# Fitting a helical minibinder to an arginine-rich site on a DUF488 protein

A surface crowded with arginine poses an awkward chemical problem. Its positive charges invite acidic partners, but charged groups pay a price for leaving water, and the long side chains also present nonpolar surface. Such a site, interspersed with acidic and hydrophobic residues, occurs on the target here, a DUF488 domain-containing protein from a Chloroflexota bacterium. All structures and outcomes below are computed predictions, which real binding may not follow.

Target sequence: MKNHSPEAIYTIGVYGYGEAAFFAALQAHGIDLFVDIRRRRGMRGARYKFVNSSYLRAKLASLGIDYAHLLELAPTPRIRSLQDLVDQQQRLQRRSDRQDLCKEYVHEYKRDILRVYKRKPERKFVAKDALIRARQLADIPDAQPVLRPALFCVEGEPRACHRSLAAAEIAKQLGVEVKHIVAS

Starting binder: NQEEDEYDEYRLEILRAWLAETRAERARGGLDADDEEDLDRQIAFLEEEIADIEEDLRERRAAQ

Modelled complex:
Amino acid sequence: MKNHSPEAIYTIGVYGYGEAAFFAALQAHGIDLFVDIRRRRGMRGARYKFVNSSYLRAKLASLGIDYAHLLELAPTPRIRSLQDLVDQQQRLQRRSDRQDLCKEYVHEYKRDILRVYKRKPERKFVAKDALIRARQLADIPDAQPVLRPALFCVEGEPRACHRSLAAAEIAKQLGVEVKHIVAS
Amino acid sequence: NQEEDEYDEYRLEILRAWLAETRAERARGGLDADDEEDLDRQIAFLEEEIADIEEDLRERRAAQ
Repeated sequence: MKNHSPEAIYTIGVYGYGEAAFFAALQAHGIDLFVDIRRRRGMRGARYKFVNSSYLRAKLASLGIDYAHLLELAPTPRIRSLQDLVDQQQRLQRRSDRQDLCKEYVHEYKRDILRVYKRKPERKFVAKDALIRARQLADIPDAQPVLRPALFCVEGEPRACHRSLAAAEIAKQLGVEVKHIVAS
Repeated sequence: NQEEDEYDEYRLEILRAWLAETRAERARGGLDADDEEDLDRQIAFLEEEIADIEEDLRERRAAQ
């Protein structure tokens, strides 16, 4: 018997977390599927190496949290460059300082990744199909429910990250809430 | 139709550029295993996306 819609769509970033606190936050919210939506999964330097793909996947498995890298929700390099230009103009010294995504980024992500402007239904992003693909990537048995998936990218502020755009569209289509897990 | 063809051609331009950059980075070497896996996944993903768009274009043009 196939299982049903999640209870909510969670998001989580990594900036502002230490390793123990990051994984504790996932456990405290009962996350059962970690949906990695980064284009590149490697972090330079030691501070955030715990979200590099090999270590991250092994750690999540030890906690009983399934992992999927859903590359279809990652921004393209072009979409990313739209925000890099704005960040430079605002004289941001670090990516972690960003508070919002620019309008051009939001528009192009919605157009190209979420495909919200396509007229034909078969061309649109379908949240149920994306979750099925995430389950398949994570090798989750059909009988096992996924109740609390979390979309992951690195930014601290959800509004500064495509995860908020993806979560909003998925939650809208499924009729559920978005819950942003933020560092305290 | 013509608007869909123009959008798909724009998408192909973007994806082909991304693919070319990813292939060049992979060929330069000096990557750890995680980075190699990541680039190989991107290449496979991009090849599938490009093929899908190319198929859609061929089908629409054959129907015109």

The 64-residue binder meets the site with two helices. The first faces the target around T76–R78 and R111–K118. The second runs past target R39–R41, S54, R57 and H69–E72, and reaches R123. Each candidate is made from the running best and compared with it.

## 1. E48→G

The first candidate carries E48→G, and the modelled interface improves. Neither residue at this second-helix position makes a lasting contact with the target, although binder E4 now rests against target K120. The contacts do not explain the gain, and glycine ordinarily destabilizes a helix. The edit is carried forward.

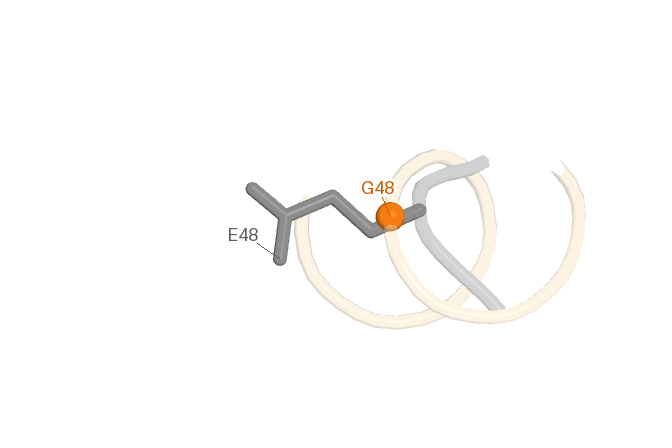
E48→G, with the old side chain in gray and the new in orange; target residues, blue in these close-ups, are too distant to appear. Here and below, any dashes link polar atoms that lie close in one sampled model; some don't hold up in repeat predictions, and the text doesn't count them.

## 2. Q42→E

The edit Q42→E is disfavored by the calculation. In the second helix, glutamine hydrogen-bonds to the backbone of target R39 and lies against target L71. Glutamate gives up these interactions to form salt bridges with target R39 and R40, while binder Y10 and I14 lose contact with target R78. The new ion pairs apparently do not repay the disruption, and glutamine stays.

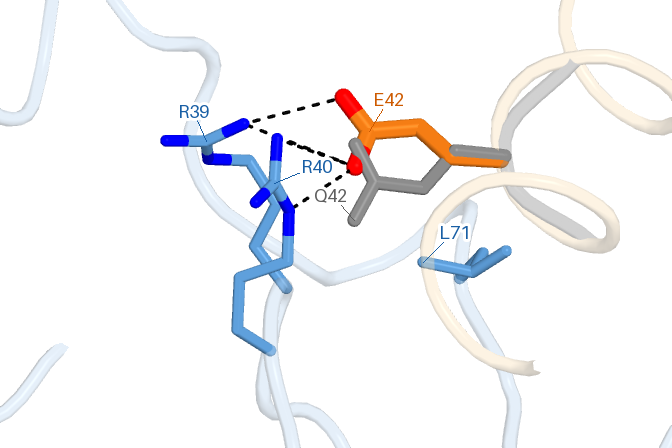
Q42→E beside target R39, R40 and L71.

## 3. Y7→L

With Y7→L, the modelled interface deteriorates sharply. This first-helix tyrosine hydrogen-bonds to target D112 and the backbone of R111, and leans on K118. Leucine, shorter and without a hydroxyl, keeps no consistent contact, and binder E4 also parts from target K120. Hydrophobicity alone seems insufficient here, so the edit is dropped.

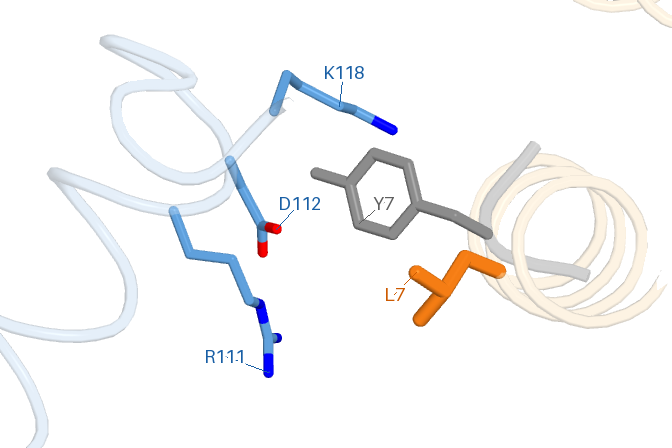
Y7→L with target R111, D112 and K118.

## 4. Q42→I and D56→E

This candidate combines Q42→I with D56→E, and the calculation favors it. Isoleucine forgoes the hydrogen bond to the target R39 backbone but stays against target L71, a natural nonpolar partner. Farther along the second helix, glutamate preserves the salt bridge that aspartate makes with target R123. Either edit could account for the gain, and both enter the running best.

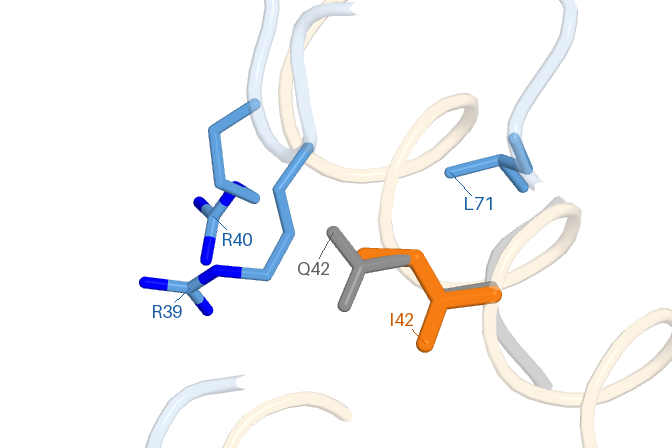
Q42→I near target R39, R40 and L71.

## 5. I42→E

Introducing I42→E makes the modelled interface deteriorate severely. Glutamate still touches target L71 and again pairs with target R39 and R40, but binder D35 and L39 lose their hold on R40. Glutamate has now lost to both glutamine and isoleucine. A charge here may be costly to shield from water, or may draw the arginines away from other partners. Isoleucine is retained.

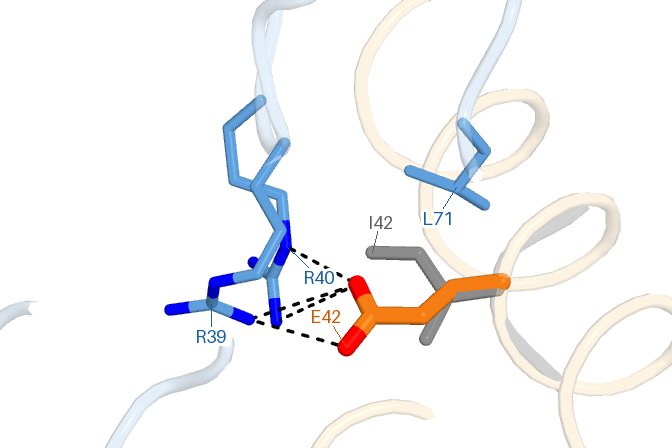
I42→E among target R39, R40 and L71.

## 6. Y7→L

Applied to the current running best, Y7→L is disfavored by the calculation. Tyrosine lies against target R111 and K118 and hydrogen-bonds to D112. Leucine instead meets target Y117, K120 and R123 in a shifted pose, and binder E4 loses its salt bridges to the latter two. The shift suggests that tyrosine helps set the position of the first helix. It remains in place.

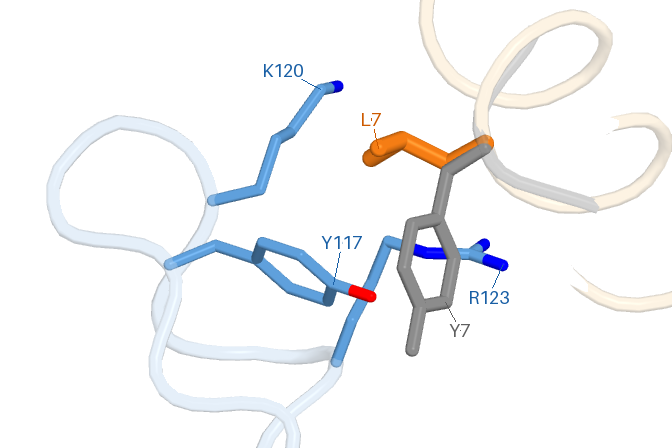
Y7→L with target Y117, K120 and R123, the old binder superimposed on the new pose.

## 7. L15→R

The modelled interface improves with L15→R. Leucine at this first-helix position has no regular partner, whereas arginine forms a salt bridge with target D112. Nearby, binder R11 gains a hydrogen bond to the D112 backbone, Y7 switches its hydrogen bond from target D112 to E108, and D8 pairs with target K118, while E4 loses its salt bridges.

Adding positive charge against a basic site probably works because this residue faces a local acidic patch. The candidate becomes the running best.

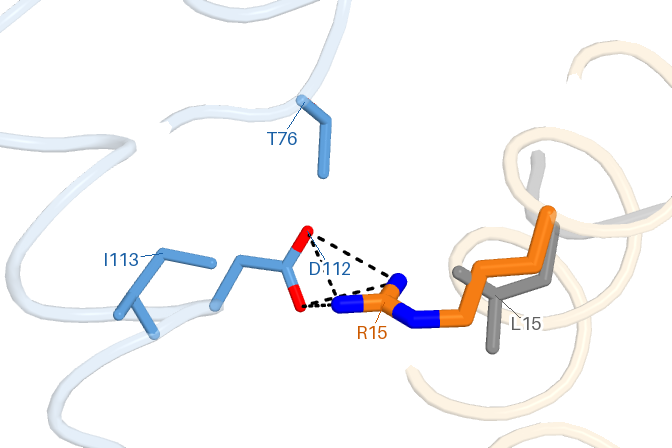
L15→R alongside target T76, D112 and I113.

## 8. R41→N

The binder edit R41→N leaves the modelled interface essentially unchanged. In the second helix, the arginine touches and hydrogen-bonds to target H69, but sits close to the target's own R41. Asparagine only grazes target R41 and L71. Relief from repulsion may offset the lost bonding, and the edit is not adopted.

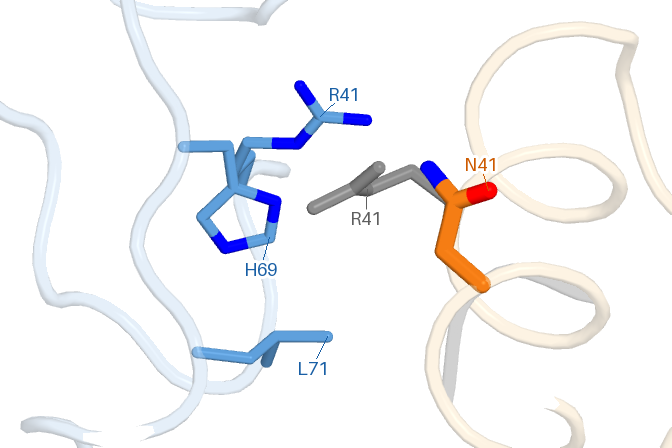
Binder R41→N facing target R41, H69 and L71.

## 9. R11→W

The calculation disfavors R11→W. This first-helix arginine lies against target D112, forms a salt bridge with it and hydrogen-bonds to its backbone, despite the like charges of target R115 and K118 nearby. Tryptophan offers a hydrogen bond to D112 but no charge, and binder E56 and E59 lose their salt bridges to target K118 and R123. The attraction to D112 seems worth the neighboring repulsion, so arginine stays.

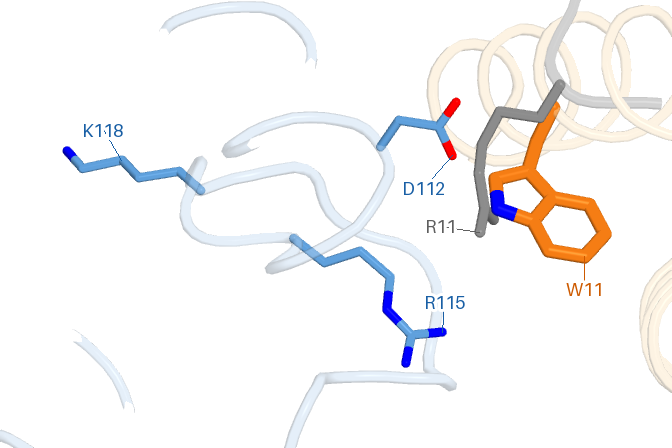
R11→W with target D112, R115 and K118.

## 10. N1→Y

After N1→Y, the modelled interface is about the same. Asparagine at the binder's amino terminus merely brushes target R119, while tyrosine settles against it. Aromatic rings often pair well with arginine, but a contact from a potentially mobile chain end may add little. The running best stands.

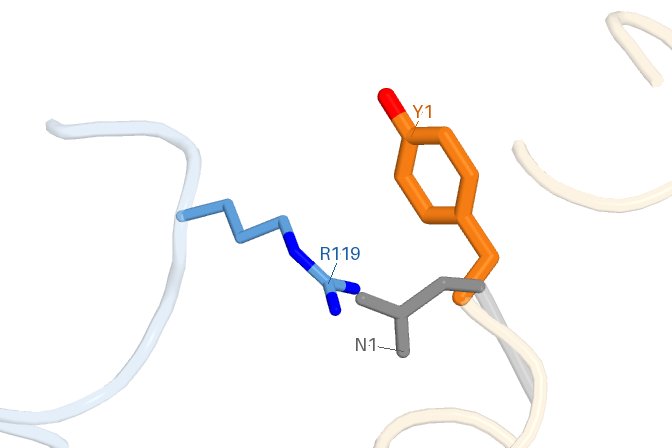
N1→Y next to target R119.

## 11. E37→Y

The edit E37→Y is neither favored nor disfavored by the calculation. From the second helix, glutamate forms salt bridges with target R41 and R57, whereas tyrosine makes only glancing contact with that R41. The binder's R41 meanwhile moves away from its target namesake and onto target L71. This might compensate, or the salt bridges may contribute little. The edit is set aside.

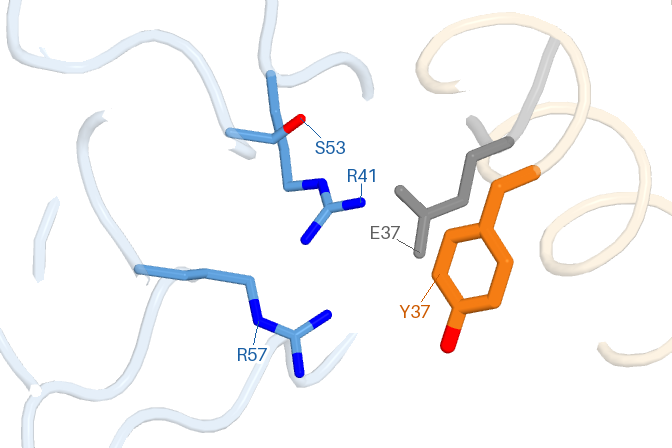
E37→Y near target R41, S53 and R57.

## 12. E37→K

With E37→K, the modelled interface holds roughly level. Lysine loses the salt bridges to target R41 and R57 and finds no lasting partner. Since even charge reversal is tolerated, these ion pairs appear dispensable, perhaps because water competes well for them. The running best keeps glutamate.

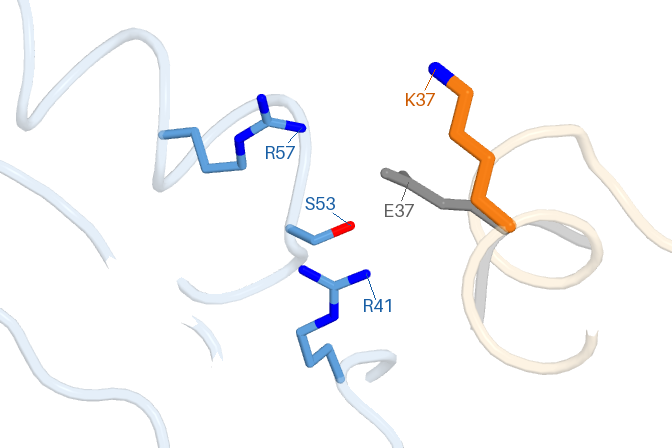
E37→K near target R41, S53 and R57.

## 13. R11→Y and I14→Q

When R11→Y and I14→Q are made together, the modelled interface deteriorates. Tyrosine touches target D112 without arginine's salt bridge or backbone hydrogen bond. One helical turn away, isoleucine lies across target T76 and R78, while glutamine reaches only R78. Binder D34 also loses target S54. The result agrees with the tryptophan candidate in suggesting a need for charge at position 11, but the two edits cannot be separated. Neither is kept.

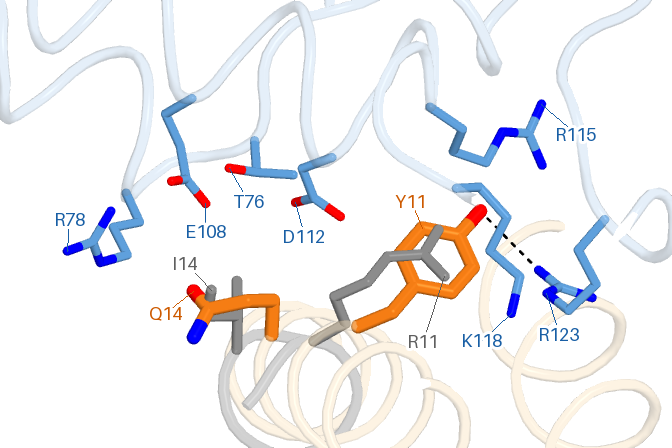
R11→Y and I14→Q with target residues including T76, R78, D112, R115 and K118.

## 14. E59→R

The edit E59→R makes no appreciable difference to the modelled interface. Late in the second helix, glutamate pairs with target R123, while arginine has no consistent contact. Binder Y7 trades its hydrogen bond to target E108 for one to the R111 backbone, and binder Y10 takes up E108. The lost salt bridge appears to matter little, and the running best is unchanged.

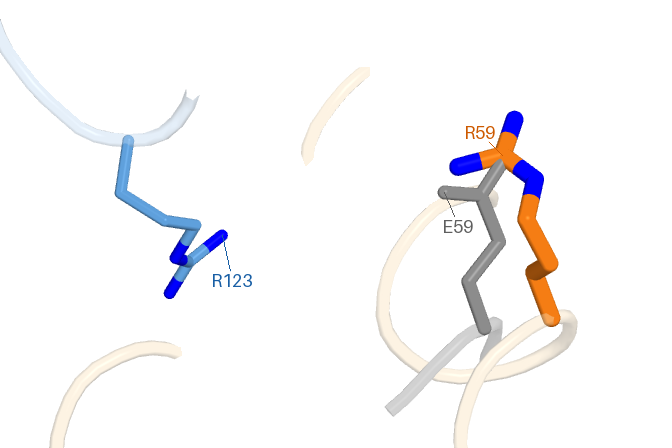
E59→R beside target R123.

## 15. D38→E

The calculation shows no clear preference on D38→E. Both acids at this second-helix position form a salt bridge with target R41 and hydrogen-bond to its backbone. The longer glutamate also touches target R40, but binder D34 loses target S54 and binder D35 its salt bridge to R40. Gains and losses may cancel, and aspartate remains.

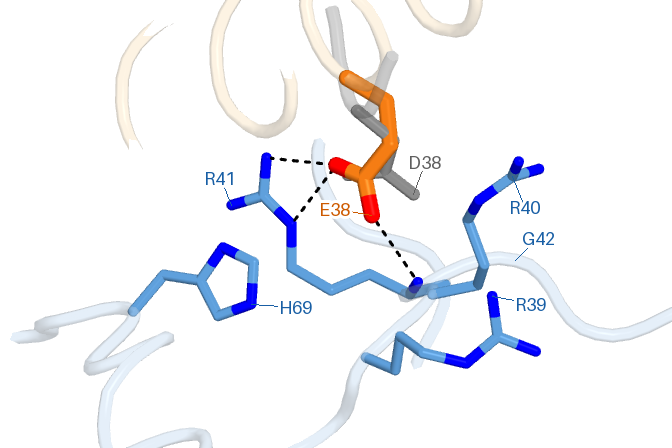
D38→E along target R39, R40, R41 and G42, with H69 nearby.

## 16. E59→A

With E59→A, the modelled interface stays much as it is. Alanine makes no lasting contact, and binder E4 picks up a salt bridge to target R123 as E59's disappears. Binder D8 and Y10 lose their bonds to target K118 and R78. As with arginine, the result suggests that position 59 need not be acidic. The edit is not carried forward.

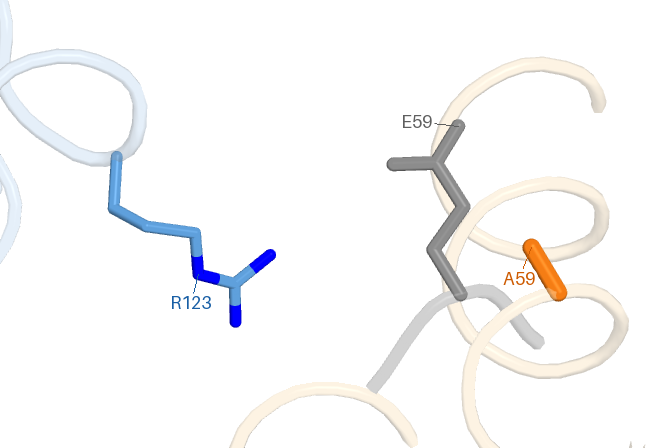
E59→A beside target R123.

## What this target wants from a binder

The best design overall is candidate 7, which carries R15, I42, G48 and E56. The calculation strongly favors it over the starting binder and predicts its interface with confidence.

Final binder: NQEEDEYDEYRLEIRRAWLAETRAERARGGLDADDEEDLDRIIAFLEGEIADIEEELRERRAAQ

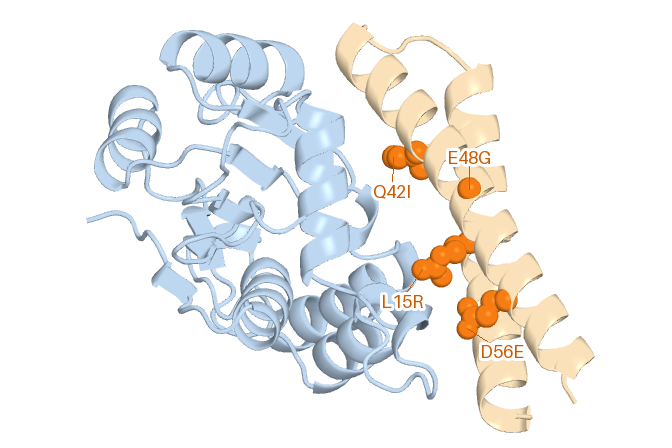
The final complex, with the target in pale blue, the binder in pale orange and side chains that differ from the start as orange spheres.

On the first helix, the predictions favor tyrosine at position 7, with a ring to lie against target R111 and a hydroxyl for the polar groups nearby. They also favor arginines at positions 11 and 15, directed at target D112. Binder I14 and W18 cover the region around target T76–R78, although neither is tested alone.

On the second helix, the predictions favor an uncharged residue at position 42, with isoleucine joining binder F45 against target L71. The acids E25, D35, D38 and E56 meet target R40, R41 and K118, and D34 hydrogen-bonds to target S54. Their necessity is untested, though position 38 accepts either acid. Positions 1, 37, 41 and 59 tolerate the substitutions tried, and the benefit of G48 remains unexplained.

The predictions argue against leucine at position 7, an aromatic replacement for R11 and glutamate at position 42. Despite the site's many arginines, they favor matching each side chain to its immediate neighbors over adding negative charge wherever a salt bridge could form.